# Design review: an antibody Fv against a Flavobacteriales HEPN domain-containing protein

Target, a HEPN domain-containing protein from Flavobacteriales (residues unprefixed): MRTVAHVPHPLMRITINHWNDKYQLRYELDRYEQTYKFDADVVSLEDVKSSAERMADDVLKCFVSMRSLLLQDTP

Starting Fv (heavy chain H: and light chain L:, each numbered sequentially): VH: QVQLQQWGAGLLKPSETLSLTCAVYGGSVTSNSLSWIRQPPGKGLEWIGEIFPDGEILYNPSLKSRVTMSVDTSKNQFSLKVSSVTAADTAVYFCARGGNDFQPMAVWGKGTTVTVSS VL: QSVLTQPPSASGTPGQRVSISCSGSSSISGLYSVWWYQQLPGTAPKLLIFADDQRPSGVPDRFSGSKSGTSASLAISGLRSEDEADYYCAAWIFSLEALVFGTGTKVTVL

Backbone model:
């Protein structure tokens, strides 16, 4: 697996990796992560970079929900 | 219960280097993001840059050539330097720290007034 | 021109609802994850809203945020004299690789 791009963001670490003919768009925030896989024969790296920016708001909202879920698991 | 205290020289001449320091109490400089923001007199807020827990730094591209931020983990402090100041750098400078709940710039220092003589 | 534009002022009487817009310029590709800060006179800003509509612990529920397209809004319901302050939106602008604050809105309680 090789990192082929970084997308700067003030809260999330956003990276794009290439592995097994796929791009992996990875978002990391605190103890949480999300990964989205794209077929590299269908989309370009630039397509994935554009998706990374467009998805960022919804991905962050999912992280907020993930955190809420984990906090509700404690008394 | 995190608190920030900031200090530095408040009066500078053109071409000097601005140097400000911010100390973190009740939390660590390595656990949350750290920021510097400035506000010229009677004007809005301008983000200067961000230091992440992993040590990565993002600078406002408009200031990047003149700005350096750093962390001193042994003193639990972080710092801002702005080189080659002009009157346009006159502002109140704030340090800030992220919160534990994905909250950007959740805790702020009280501000340091910096005046660059004309 | 400004990347995030807010009205310079807004006003209301106690108990009214005041809304503040934050509009992204046509030059940005989108407005993502909007934050709102309150700055009382002579003080540092305070975080009111993050992630478009989330309130930190301790922020009253009469403050609410929303976002649609390239525009965001902060609403203050049940306006009180202590709400007289400057309000700033903020967002990460990917094309600029920068965090940008809005132009600011002075709210006056009449």
């Amino acid at each position: 697996m090789r990192t082929v791009a970084h997308v700067p963001h003030p809260l999330m670490r956003i990276t794009i990796n290439h592995w097994n003919d796929k791009y992996q768009l990875r978002y990391e925030l605190d103890r949480y992560e999300q990964t989205y896989k794209f077929d590299a024969d269908v989309v370009s790296l630039e397509d994935v970079k554009s998706s990374a920016e467009r998805m960022a708001d919804d991905v962050l909202k999912c992280f907020v929900s993930m955190r809420s879920l984990l906090l509700q698991d404690t008394p | 219960q995190v608190q920030l205290q900031q200090w530095g020289a408040g009066l500078l001449k053109p071409s000097e280097t601005l140097s400000l320091t911010c100390a973190v109490y009740g939390g660590s400089v390595t656990s949350n993001s750290l920021s510097w923001i400035r506000q010229p007199p009677g004007k809005g807020l301008e983000w200067i840059g961000e230091i992440f827990p992993d040590g990565e730094i993002l600078y406002n591209p408009s200031l990047k050539s003149r700005v350096t931020m750093s962390v001193d983990t042994s003193k639990n402090q972080f710092s801002l330097k702005v080189s080659s100041v002009t009157a346009a750098d006159t502002a109140v400078y704030f340090c800030a720290r992220g919160g534990n709940d994905f909250q950007p710039m959740a805790v702020w220092g009280k501000g340091t007034t910096v005046t660059v003589s004309s | 021109q400004s990347v995030l534009t807010q009205p310079p002022s807004a006003s209301g009487t106690p108990g009214q609802r005041v809304s503040i817009s934050c509009s992204g310029s046509s030059s940005i590709s989108g407005l993502y994850s909007v934050w709102w800060y309150q700055q009382l006179p002579g003080t540092a800003p305070k975080l009111l809203i993050f992630a478009d509509d989330q309130r930190p612990s301790g922020v009253p529920d009469r403050f609410s945020g929303s976002k649609s397209g390239t525009s965001a809004s902060l609403a203050i319901s049940g306006l009180r004299s202590e709400d007289e302050a400057d309000y700033y939106c903020a967002a990460w602008i990917f094309s600029l690789e920068a965090l940008v604050f809005g132009t600011g809105t002075k709210v006056t309680v009449l």

All structures here are computed models of the complex, and all binding outcomes are predictions from them, not measurements.

## 1. L:W92→Q

With L:W92→Q in CDR-L3, predicted affinity falls sharply. The tryptophan lies against the target loop at P8, H9 and P10 and hydrogen-bonds to the P8 backbone. Glutamine can also donate a hydrogen bond, but it has no reliable placement in the model, which suggests that this proline-rich loop needs the broad indole surface. The starting design remains the current lead.

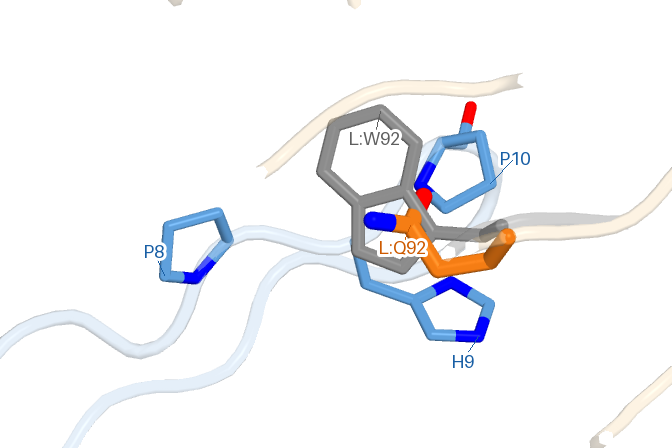
L:W92→Q beside target P8, H9 and P10, with the old side chain in gray, the new one in orange and target residues in blue. Each close-up shows one of several predicted models, with close polar atoms joined by dashes; the description keeps to bonds found in a majority of the models.

## 2. H:L58→Y

H:L58→Y in CDR-H2 leaves predicted binding about the same. Tyrosine rests on P8, as leucine does. Elsewhere H:F52 gains contact with H9, while the H:E56 salt bridge to R13 and the L:W35 contact with P10 disappear. The larger ring brings no evident net benefit and is not kept.

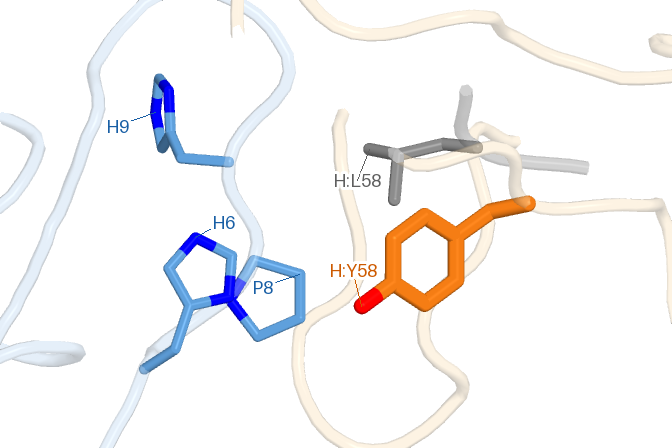
H:L58→Y with target H6, P8 and H9.

## 3. H:F52→K

The candidate carrying H:F52→K in CDR-H2 comes out far ahead in the prediction. Phenylalanine simply leans on P10, whereas lysine hydrogen-bonds to the backbone of H9 and M12. Its long chain probably delivers the amino group to loop carbonyls that a phenyl ring cannot satisfy. H:E50 also gains contact with P10 and L:E97 with P8, although L:W35 loses L11. This candidate becomes the current lead.

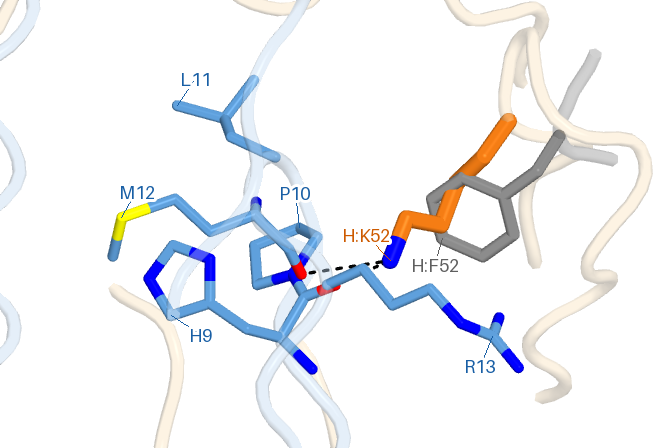
H:F52→K with the target stretch from H9 to R13.

## 4. L:F94→V

Predicted binding is much weaker after L:F94→V in CDR-L3. Phenylalanine spans two parts of the target, V7 and H9 on one side and helical E53 and A56 on the other. Valine touches only E53 and seems too short to bridge them. The H:E56 salt bridge to R13 is among the other contacts lost, and the current lead stands.

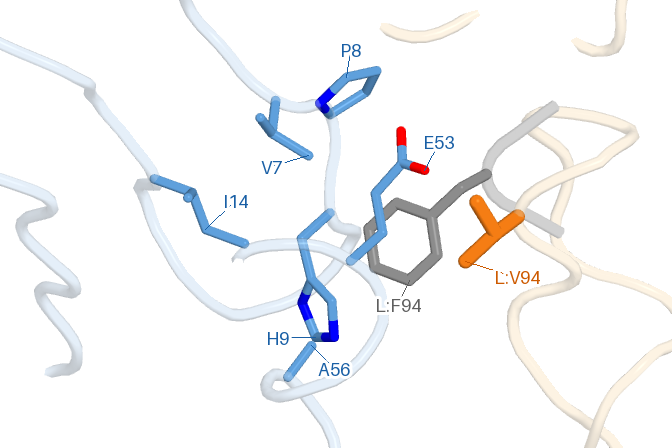
L:F94→V among target V7, H9, I14, E53 and A56.

## 5. L:L31→S

Predicted affinity rises steeply with L:L31→S in CDR-L1. Leucine has no consistent contact with the target. Serine settles against R54 and hydrogen-bonds to the backbone of E53, R54, A56 and D57, and its own backbone bonds to that of E53. A compact polar residue probably lets the loop approach this helix where a bulky hydrophobic one fits poorly.

Nearby, L:S33 gains a hydrogen bond to D57, while L:Y32 comes away from E53 and R54. The H:E56 salt bridge to R13 is lost despite the improvement, so it appears dispensable. The current lead now carries both H:K52 and L:S31.

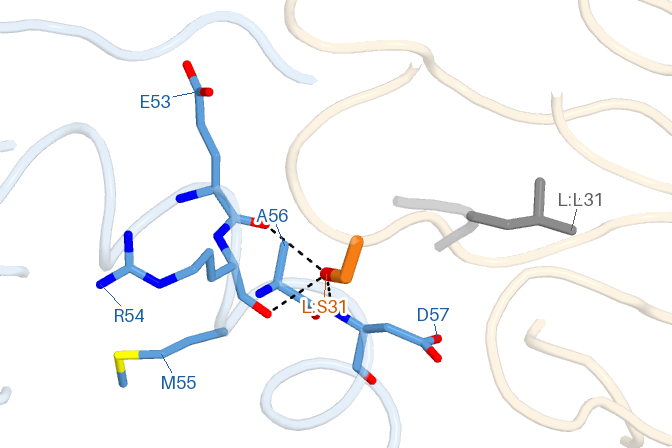
L:L31→S beside target E53 to D57, with the old binder overlaid on the new pose.

## 6. L:W92→S

L:W92→S is expected to hurt binding badly. Tryptophan covers P8, H9 and P10 and bonds to the P8 backbone, but the model cannot place serine with confidence. The likely cause is the loss of ring surface, which a small hydroxyl group cannot replace. The current lead keeps L:W92.

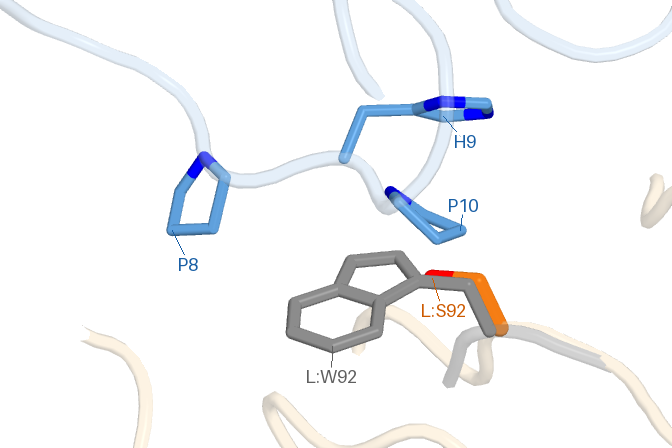
L:W92→S at the target loop of P8, H9 and P10.

## 7. L:F94→R

L:F94→R puts the candidate far behind in the prediction. In the current lead, phenylalanine contacts V7, H9, I14, E53 and A56. Arginine retains only E53 and forms no salt bridge with it. L:S31 also loses its hydrogen bonds to E53 and R54, though it gains one to D57. Since both valine and arginine fare poorly, this largely nonpolar site appears to favor an aromatic ring over hydrophobicity or length alone. The mutation is dropped.

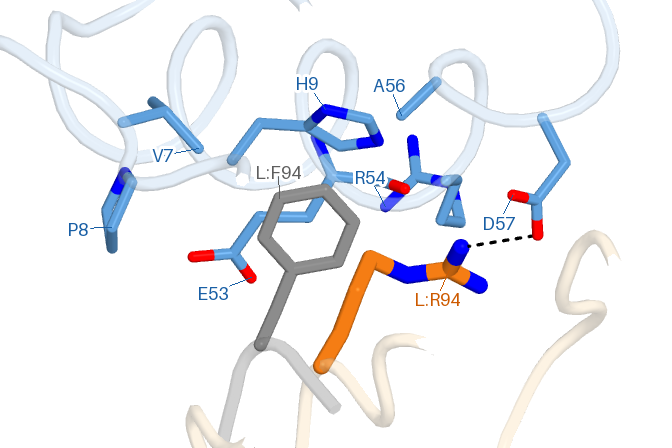
L:F94→R with target residues including V7, H9, E53 and A56.

## 8. L:S31→N

The prediction hardly moves for L:S31→N. Serine's bonds along the backbone from E53 to D57 give way to a different arrangement: asparagine sits against D57, bonds with it backbone to backbone, and hydrogen-bonds to D58. The position therefore seems to accept small polar residues without requiring one exact network. L:S31 stays in the current lead.

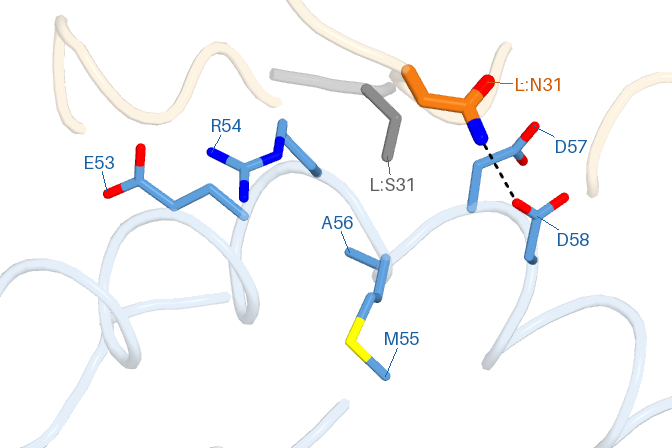
L:S31→N alongside target residues E53 to D58.

## 9. L:W92→L

With L:W92→L, predicted binding is far weaker. Leucine finds no dependable position to replace tryptophan's hold on P8, H9 and P10. It is hydrophobic but has neither a flat ring nor a side-chain hydrogen-bond donor, so nonpolar character alone appears insufficient. The current lead is unchanged.

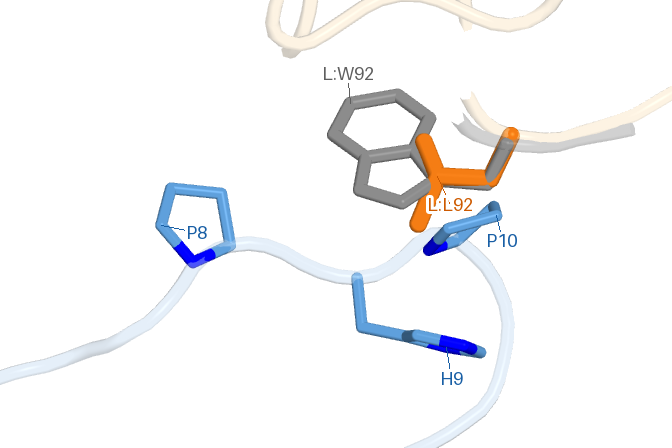
L:W92→L next to target P8, H9 and P10.

## 10. L:W92→V

A large fall in predicted affinity follows L:W92→V. Valine still touches H9 and P10, but it loses both the packing and the hydrogen bond at P8. L:S31 also gives up bonds to the backbone of E53, R54 and A56, suggesting that tryptophan helps seat the neighboring CDR-L1 loop. Valine is not carried forward.

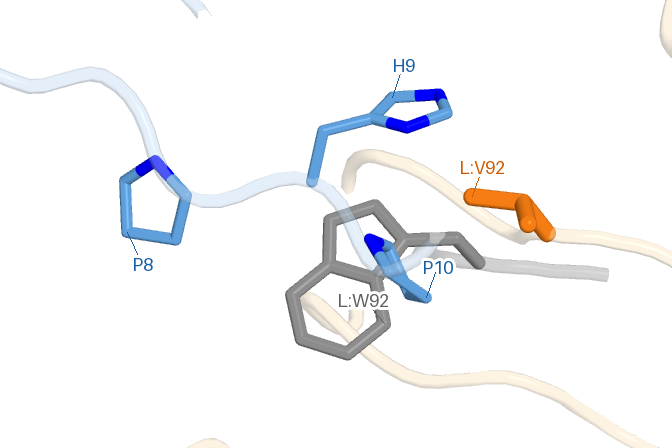
L:W92→V with target P8, H9 and P10.

## 11. H:P104→L

H:P104→L in CDR-H3 is expected to help binding. Proline only grazes L11, while leucine packs against both P10 and L11. The longer nonpolar side chain plausibly fills spare room beside this hydrophobic part of the loop, and other contacts hold steady. The mutation joins H:K52 and L:S31 in the current lead.

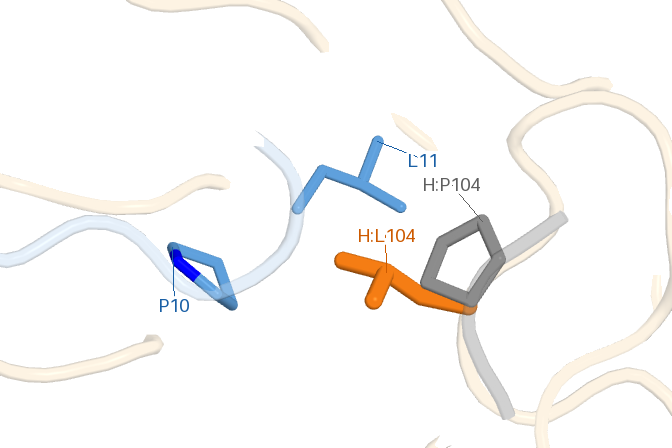
H:P104→L beside target P10 and L11.

## 12. L:Y32→F

L:Y32→F in CDR-L1 comes out about level in the prediction. Either ring makes only glancing contact with D57, so the tyrosine hydroxyl seems to contribute little in this pose. The current lead retains tyrosine.

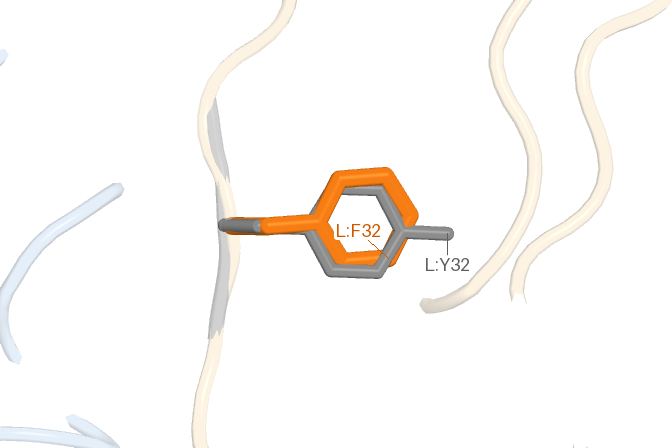
L:Y32→F, with no target residue near enough to be drawn.

## 13. L:S33→T

Predicted affinity is essentially unchanged by L:S33→T in CDR-L1. Threonine preserves serine's hydrogen bond to D57 and adds contact with L60. The shared hydroxyl probably does the useful work, with the extra methyl group merely tolerated. The mutation is not adopted.

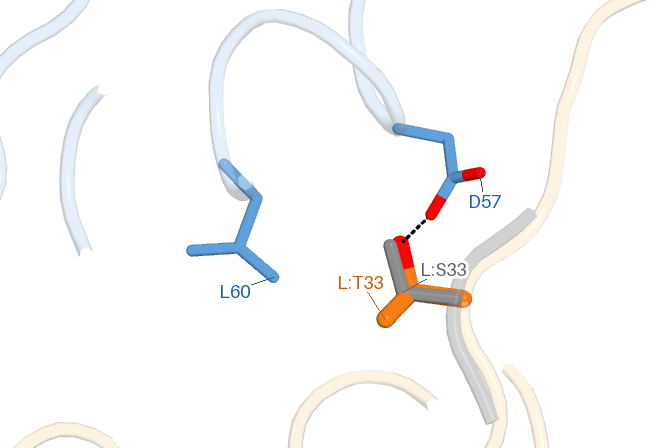
L:S33→T with target D57 and L60.

## 14. H:E50→Q

H:E50→Q in CDR-H2 is expected neither to help nor to hurt appreciably. Both residues lie against P10, and the glutamine amide adds a hydrogen bond to its backbone. The contacts do not explain why that bond brings no gain. H:E50 stays.

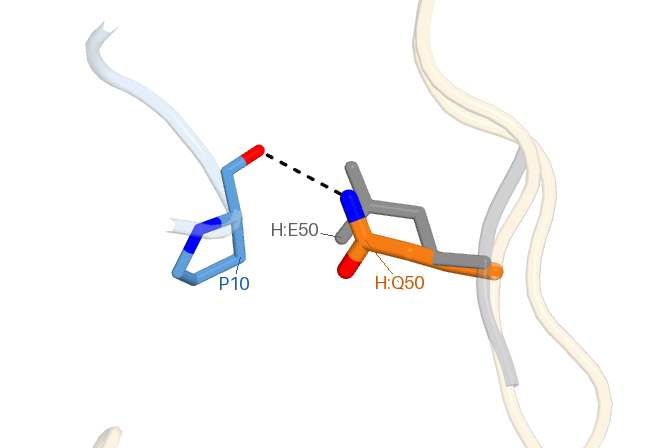
H:E50→Q beside target P10.

## 15. H:D101→E

Predicted binding holds roughly steady with H:D101→E in CDR-H3. Both acids rest against R67 and form a salt bridge with it. The longer glutamate also reaches D30, where added contact may be offset by repulsion between like charges. Its neighbor H:F102 trades contact with target Y32 for L60. The current lead keeps aspartate.

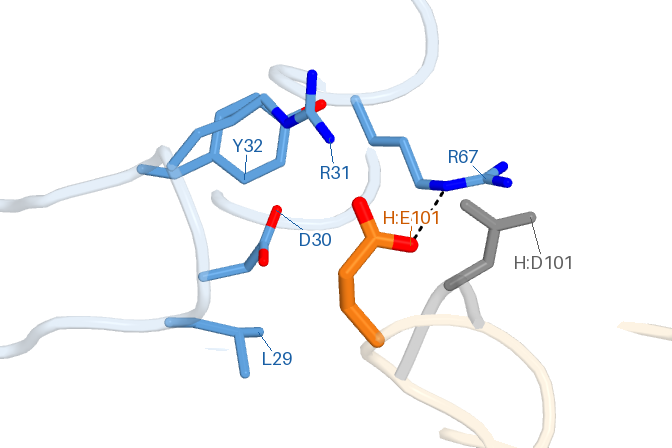
H:D101→E with target L29, D30, R31, Y32 and R67.

## The resulting design

The best design in the series combines H:F52→K, L:L31→S and H:P104→L. Its predicted binding is much stronger than that of the starting Fv, and its interface is modeled with confidence.

Final sequence: VH: QVQLQQWGAGLLKPSETLSLTCAVYGGSVTSNSLSWIRQPPGKGLEWIGEIKPDGEILYNPSLKSRVTMSVDTSKNQFSLKVSSVTAADTAVYFCARGGNDFQLMAVWGKGTTVTVSS VL: QSVLTQPPSASGTPGQRVSISCSGSSSISGSYSVWWYQQLPGTAPKLLIFADDQRPSGVPDRFSGSKSGTSASLAISGLRSEDEADYYCAAWIFSLEALVFGTGTKVTVL

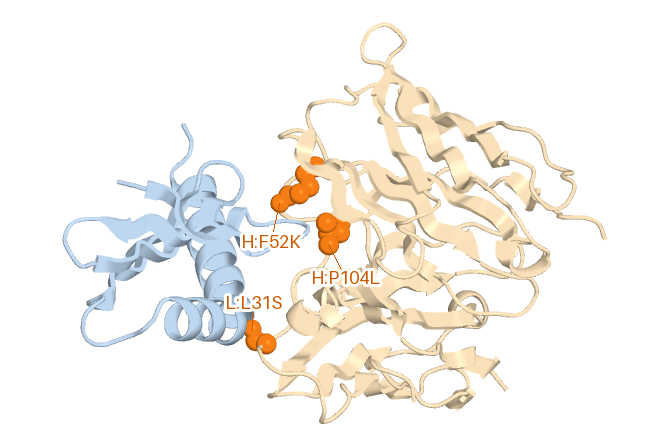
The whole final complex, with the target in pale blue, the binder in pale orange and side chains that differ from the start as orange spheres.

## What this target wants from a binder

At the loop from P8 to M12, the predictions favor nonpolar cover for the side chains together with hydrogen-bond donors for the backbone. L:W92 supplies both, H:K52 bonds to H9 and M12, and H:L104 covers P10 and L11. Between this region and the helix at E53 and A56, they favor the aromatic ring of L:F94. Along that helix they favor a small polar residue at L:31, with serine and asparagine about equal.

The modeled interface also includes H:F102 against L29, Y32, F63, V64 and R67, and salt bridges from L:D52 to K61 and L:K67 to D57, although no candidate tests these positions. Either acid at H:101 pairs with R67. The substitutions tried at H:50, H:58, L:32 and L:33 are tolerated without predicted gain, even when they add a contact.

The predictions argue against returning to a bulky hydrophobic residue at H:52 or L:31, where polar side chains can engage the target backbone. They also argue strongly against giving up the rings of L:W92 and L:F94: every replacement tried, whether aliphatic, polar or charged, is expected to weaken binding greatly.